Editing a minibinder against an HPt domain-containing protein

The target is an HPt domain-containing protein from Paracoccaceae.

Target sequence: MAAITRLEPSESIAVDCSAVATLFRTHGSLLAEDVLMGHVEQITDRIAALDAAIGTPGCAPIAETARMLSGLATEIGLTSLAHTLTAVAQAETAGNHAAVPALWNRVKRIGDLSLVRLWDMPQLRM

Starting binder: MREKTERERERERERERVYDEIEPILDPANQQRVRRLRRAAGSEEASSMRYLADRLFLAMQARRARRAALA

Predicted starting complex, target first:
């Protein structure tokens, strides 16, 4: 076994800079900022609520909420988050319940990293 | 618990500089939110989506205030 001298990231985070630029061009800065933050807040609140509910008895299916959040993420350019949320929804819909916990952990990790990435976008910098 | 690296300490100092830049130009309610975030910066909360979202929101509010002052 060779010595490990470097680490590769297990996840790369894609944020669609073009989607963010389009949002700002279409709506102007004030409305685009409100839309973006409204989406970020809704994504954050609902992921936290789902995380608290997953695994409890009587938890409602999460696929519909995951698809809705994927749409919100797409609209503000959080492409990796959107794809992973769609994967959660697809796994649940297909009855692949064994895959959901791992995909859900990826949603949370990618969500954190996506918000860090947004901090660096030129449209949001001071 | 893990020991902080020099790279992590540098990132912490950079975050403090950002808060130093935005706090004075925000309204009083958002200044209180910055102070809350500064107090939490060394905790596990600082990695959470909620903390990161609040920080992003405050940066946008500071950006708006700076634009308004230049108009």
């Amino acid at each position: 076994m060779a010595a490990i001298t470097r680490l590769e990231p297990s996840e790369s985070i894609a944020v669609d800079c073009s989607a963010v630029a389009t949002l700002f061009r279409t709506h102007g800065s004030l409305l685009a900022e409100d839309v973006l933050m409204g989406h970020v807040e809704q994504i954050t609140d609902r992921i936290a609520a789902l995380d608290a509910a997953i695994g409890t008895p009587g938890c409602a299916p999460i696929a519909e909420t995951a698809r809705m959040l994927s749409g919100l993420a797409t609209e503000i350019g959080l492409t990796s988050l959107a794809h992973t949320l769609t994967a959660v929804a697809q796994a649940e819909t297909a009855g692949n319940h064994a895959a959901v916990p791992a995909l859900w952990n990826r949603v949370k990790r990618i969500g954190d990293l996506s918000l860090v990435r947004l901090w660096d976008m030129p449209q949001l910098r001071m | 618990m893990r020991e902080k690296t020099e790279r992590e300490r540098e990132r912490e100092r950079e975050r403090e500089r950002v808060y130093d830049e935005i706090e004075p130009i925000l309204d009083p309610a958002n200044q209180q939110r910055v102070r809350r975030l500064r107090r939490a910066a060394g905790s596990e909360e600082a990695s959470s989506m909620r903390y990161l979202a609040d920080r992003l929101f405050l940066a946008m509010q500071a950006r708006r205030a700076r634009r308004a002052a230049l108009a």

Every structure and outcome here comes from calculation, with no affinity measured in the lab.

What does M49P/F57K do to the starting binder? Prediction: computed binding falls sharply. Both positions are in the binder's third helix, where Met49 packs against the target's Thr44, Ile47, Gly111, Asp112 and Leu115, and Phe57 against its Met37. The mutant cannot be placed reliably, and either edit could be responsible. The starting design remains the parent.

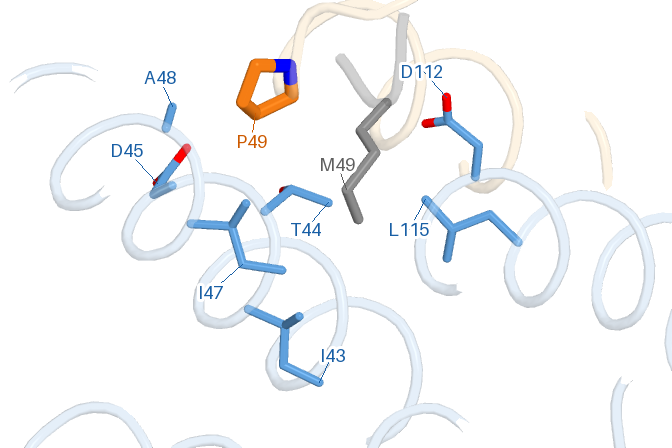
M49P near target Thr44, Ile47 and Leu115, with the old side chain gray, the new one orange and target residues blue. Each close-up shows one of several predicted models, with close polar atoms joined by dashes; a bond that most other predictions lack is treated as absent in the text.

How does R39E/M49P fare? Prediction: the calculation strongly disfavors it. Arg39, in the binder's second helix, has no lasting contact with the target, so suspicion falls on the loss of the well-packed Met49. The docking is too uncertain to confirm this.

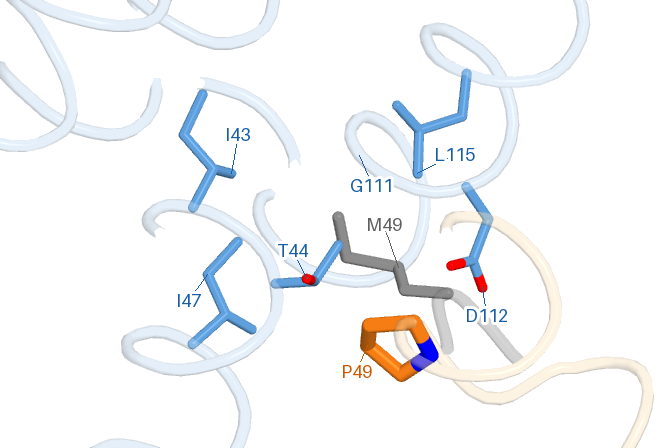
M49P beside target Ile47, Gly111 and Asp112.

What about M49P alone? Prediction: computed binding drops steeply, with no dependable pose, so this edit is enough to hurt the parent. Proline cannot reach as far as methionine, and it lacks the amide hydrogen a backbone needs to donate a hydrogen bond. That may matter here, since Met49's backbone bonds to target Asp112.

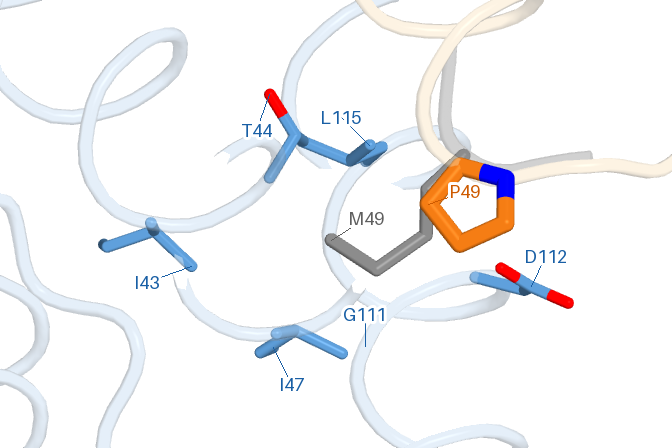
M49P with target Thr44, Asp112 and Leu115.

Does R63K, later in the third helix, make a difference? Prediction: computed binding is essentially unchanged. Like arginine, lysine forms a salt bridge with target Glu33, hydrogen-bonds to the Gln123 backbone and packs on Met126. Contacts with target Leu124 and Arg125 disappear, as does binder Ile22's with Met126, apparently at little cost. The parent keeps Arg63.

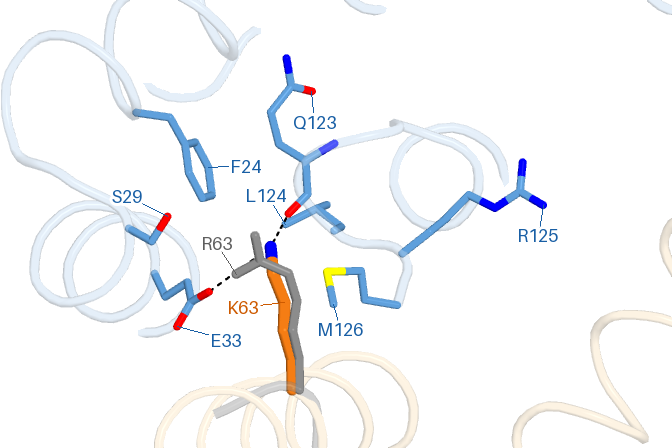
R63K with target Glu33, Gln123 and Met126.

What happens with L56N? Prediction: computed binding goes down. Leu56, midway along the third helix, rests against the target's Met37, Leu118 and Trp119. The mutant has no trustworthy pose, but asparagine's polar amide is probably a poor match for such greasy neighbors.

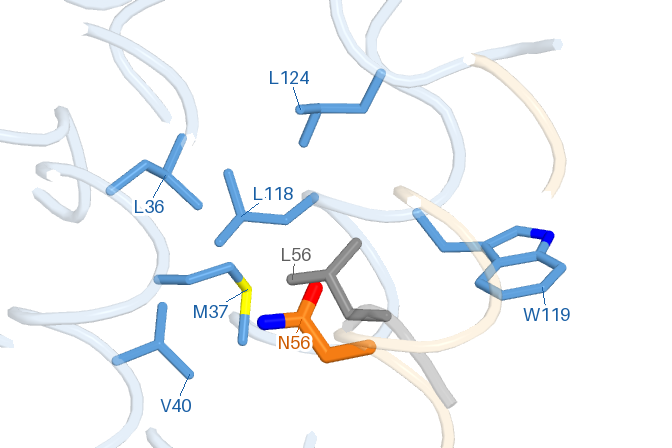
L56N laid onto the earlier design's pose, near target Met37, Leu118 and Trp119.

How does the calculation treat R64Y? Prediction: the edit is disfavored. Binder Arg64 forms salt bridges with target Glu33 and Asp34, packs on Leu30 and hydrogen-bonds to its backbone. The mutant's placement is uncertain, though uncharged tyrosine could not replace those salt bridges.

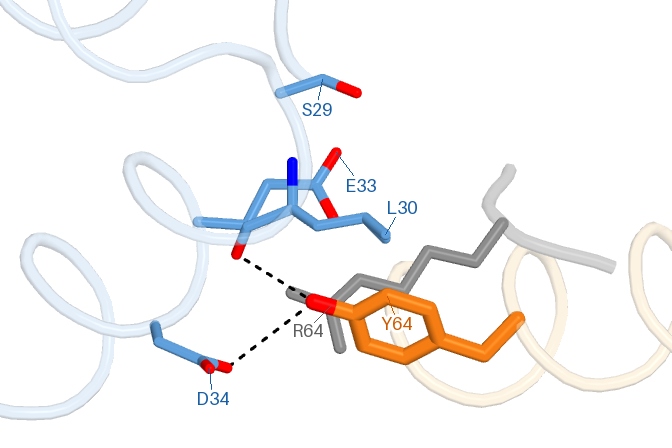
R64Y beside target Leu30, Glu33 and Asp34.

What comes of R55E/R63S? Prediction: computed binding declines, and no convincing pose emerges. In the parent's third helix, Arg55 lies against target Trp119, while Arg63 reaches Glu33 and the target's tail. Serine is probably too short to do the same, but its effect cannot be separated from the charge reversal at 55.

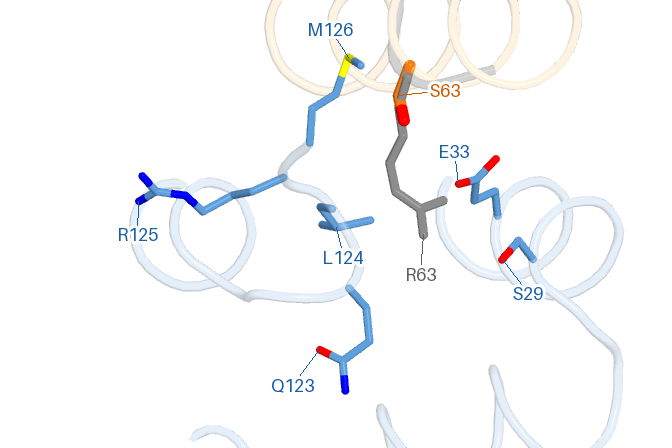
R63S with target Glu33, Gln123 and Arg125.

Does A62L change anything? Prediction: computed binding holds level. The larger side chain on the third helix packs on target Met126, just as alanine does. Binder Arg33 gains a salt bridge with target Glu41, while binder Val18 and Ile22 lose touch with Trp119 and Met126 respectively. These changes may cancel, and the edit is not kept.

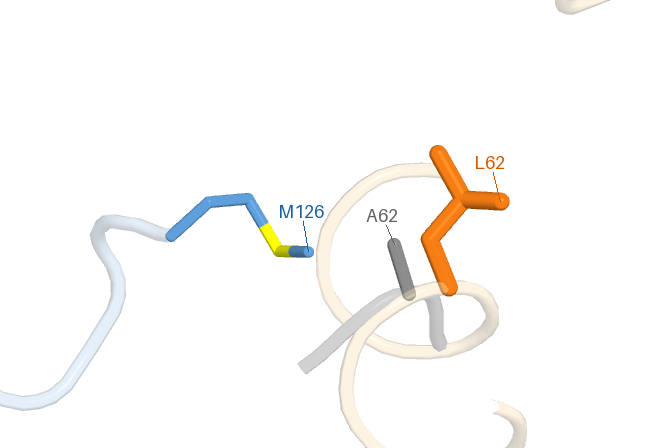
A62L next to target Met126.

Where does S47D/M49P leave the binder? Prediction: it is heavily disfavored, and its pose is unresolved. Ser47, in the loop before the third helix, only grazes target Asp112. Aspartate might repel that residue, but M49P already does comparable damage alone.

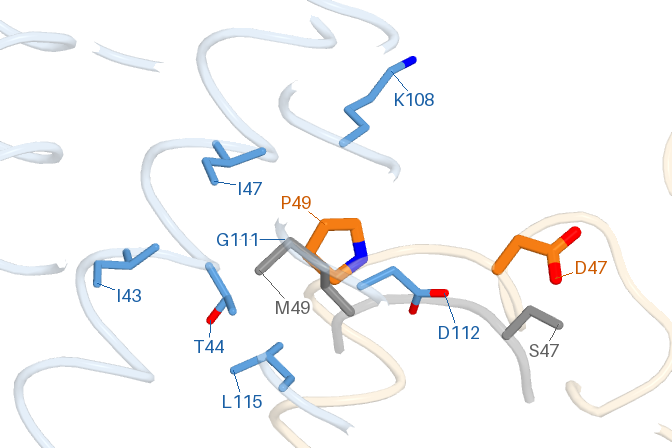
S47D/M49P near target Ile47, Lys108 and Asp112.

What is the effect of L56E? Prediction: computed binding plunges, further than with asparagine. No reliable pose is found. Burying a charge among the target's Met37, Leu118 and Trp119 would likely cost even more than burying a neutral amide.

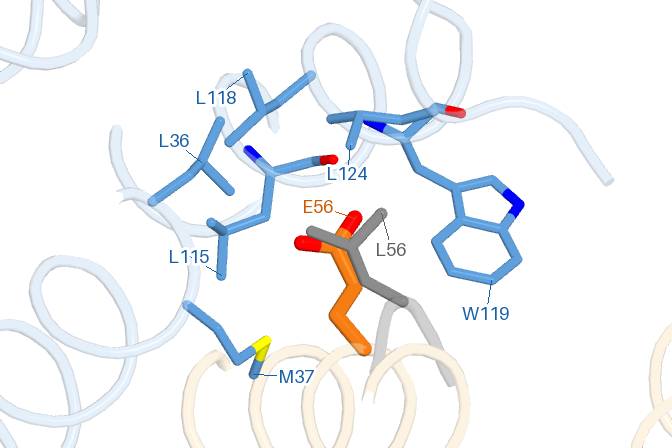
L56E among target Met37, Leu118 and Trp119.

How about R55L/F57K? Prediction: computed binding goes up, and this mutant becomes the parent. Lys57 trades phenylalanine's packing on target Met37 for a salt bridge with Glu41, while Leu55 gives up arginine's contact with Trp119 and finds no steady partner.

The binder also shifts. In its first helix, Arg11 now packs on target Leu113 and Arg15 pairs with Asp112, though Arg17 comes close to the like-charged Arg117. Its Met49 and Leu52 lose their contacts with Asp112. The new salt bridges are plausible contributors, but neither edit is tested alone.

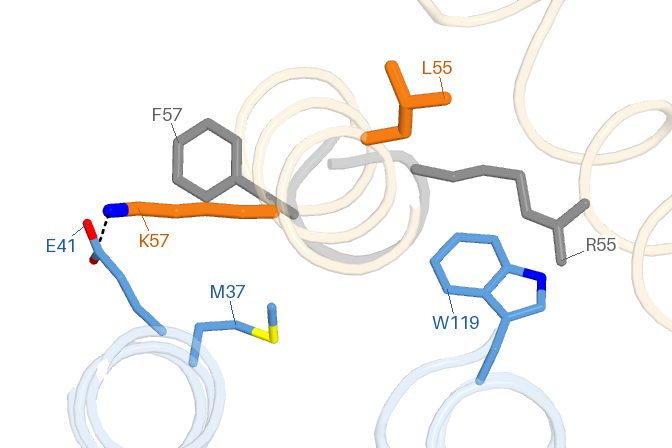
R55L/F57K with target Met37, Glu41 and Trp119.

What does M49P do in this parent? Prediction: the calculation disfavors it by a wide margin. Met49 packs on target Thr44, Ile47, Lys108, Gly111 and Leu115, whereas Pro49 meets only Asp112. The binder moves, and its Arg11 and Val18 come away from target Leu113 and Val116. Its Arg63 gains a salt bridge with Glu33, which seemingly cannot offset the lost packing.

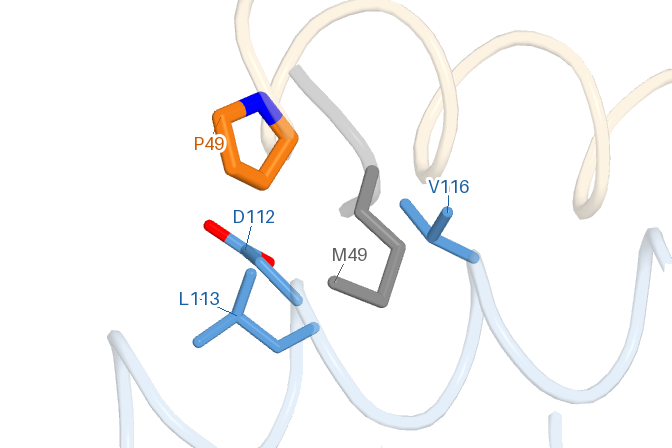
M49P with the old binder laid onto the new pose, near target Asp112, Leu113 and Val116.

What does L56I bring? Prediction: the edit is favored, and it joins the parent. In the shifted pose, Leu56 touches target Leu115 and Trp119. Isoleucine keeps both and adds Met37, while binder Arg17 moves clear of target Arg117. Unlike asparagine and glutamate, it preserves the hydrophobic character, and its different branching may fit the patch more closely.

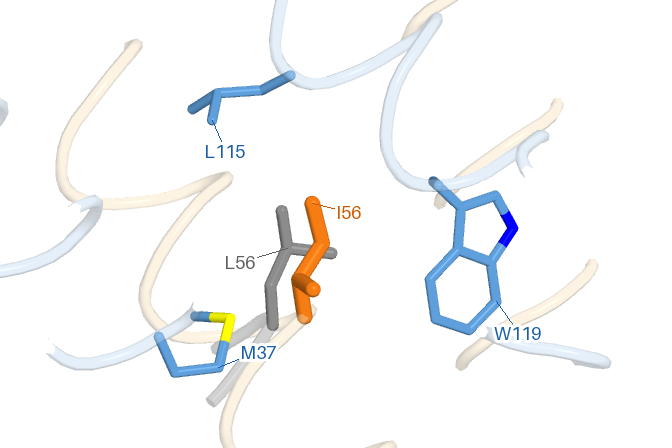
L56I against target Met37, Leu115 and Trp119.

How does R17K/I25H, in the first helix, compare? Prediction: computed binding goes down a long way. Lys17 does not hold arginine's salt bridge with target Asp120, and His25 merely brushes Met126, where isoleucine packs on Trp119. The pose shifts, and binder Arg11 leaves target Arg109 and Leu113. Together the edits appear to loosen this helix, so both are discarded.

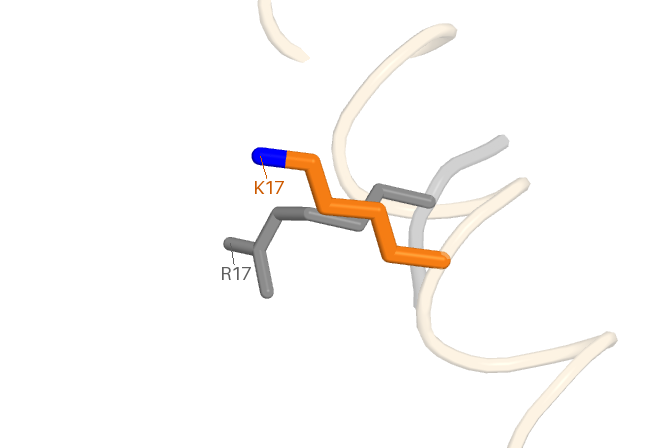
R17K with the old binder laid onto the new pose and no target residue near enough to draw.

And S47N/M49P? Prediction: computed binding rises, making this mutant the parent. Pro49 packs on target Ile47, Lys108, Gly111 and Asp112, keeping much of methionine's site but losing Thr44 and Leu115. Asn47 lightly touches Lys108, where serine has no steady contact. In the first helix, Arg7 gains packing on target Arg109, and Arg11 hydrogen-bonds to the Lys108 backbone and packs on Asp112.

Why does proline fit now? Asparagine often caps the start of a helix, and proline is comfortable in the first turn, so they may cooperate. However, Ile56 is also new since the previous M49P mutant, so Asn47 cannot take sole credit.

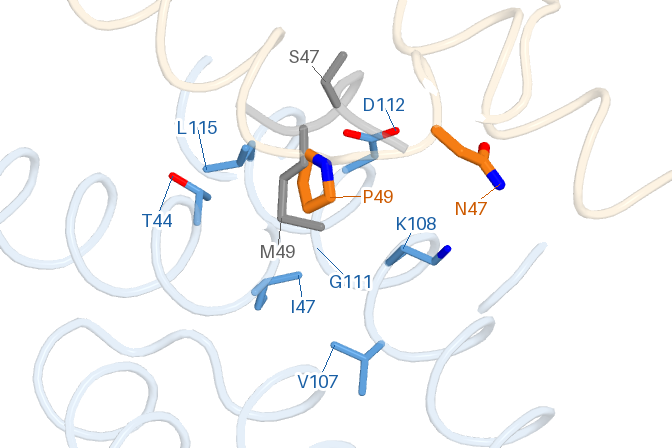
S47N/M49P near target Ile47, Lys108, Gly111 and Asp112.

What does E6L/R11L do to the first helix? Prediction: the calculation disfavors the pair. Leu6 packs on target Leu7, where glutamate only skims Pro9. Leu11 packs on target Leu113 but forfeits arginine's salt bridge with Asp112 and hydrogen bond to the Lys108 backbone. Those polar links may be worth more than the new hydrophobic contacts, although the edits are not separated. The parent stands.

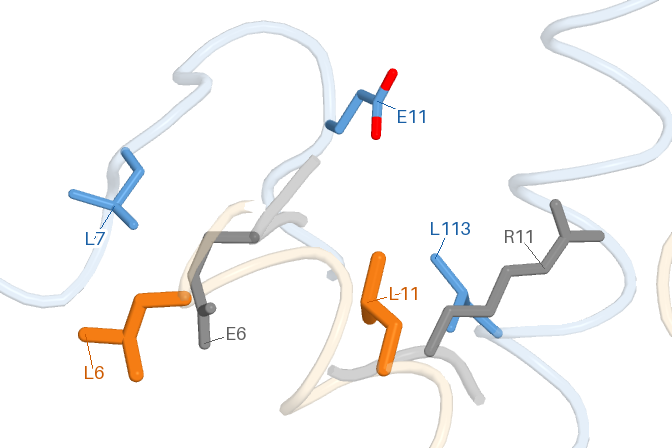
E6L/R11L with the old binder laid onto the new pose, near target Leu7, Glu11 and Leu113.

The best design overall carries S47N/M49P/R55L/L56I/F57K. Its computed binding is far above that of the start, and its interface is modelled with confidence.

Final binder: MREKTERERERERERERVYDEIEPILDPANQQRVRRLRRAAGSEEANSPRYLADLIKLAMQARRARRAALA

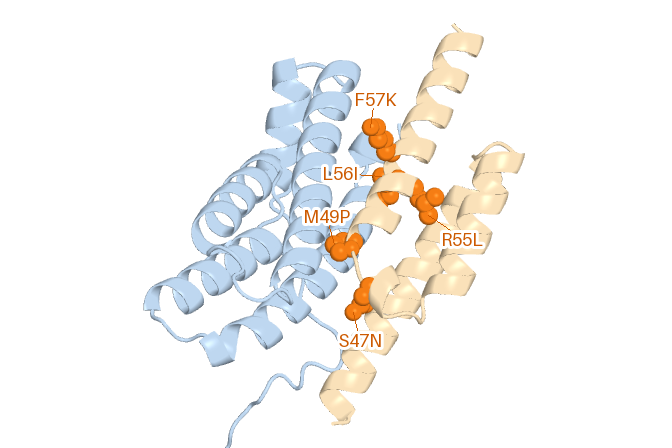
The final complex, with the target pale blue, the binder pale orange and side chains that differ from the start as orange spheres.

So what does this target want? The predictions favor a hydrophobic center, with binder Ile56 against target Met37, Leu115 and Trp119. Val18, Ile22, Leu52, Ala59 and Met60 of the binder extend that packing. Position 49 needs to sit against target Ile47 and Gly111, which methionine does in several backgrounds and proline is seen to do only alongside Asn47 and Ile56.

Around that center, the predictions favor long, positive side chains facing the target's acids. Binder Arg11 and Arg15 meet Asp112, Arg17 meets Asp120, Lys57 meets Glu41, Arg64 meets Glu33 and Asp34, and Arg67 also reaches Glu33. The charge is reversed opposite target Arg117, where the binder offers Glu14. In the starting design, position 63 tolerates lysine and position 62 leucine, without predicted gain.

The calculations argue against polar or charged residues at 56, tyrosine at 64, and proline at 49 introduced by itself. They also suggest leaving Arg11, Arg17 and Ile25 in place, though that evidence comes only from paired edits.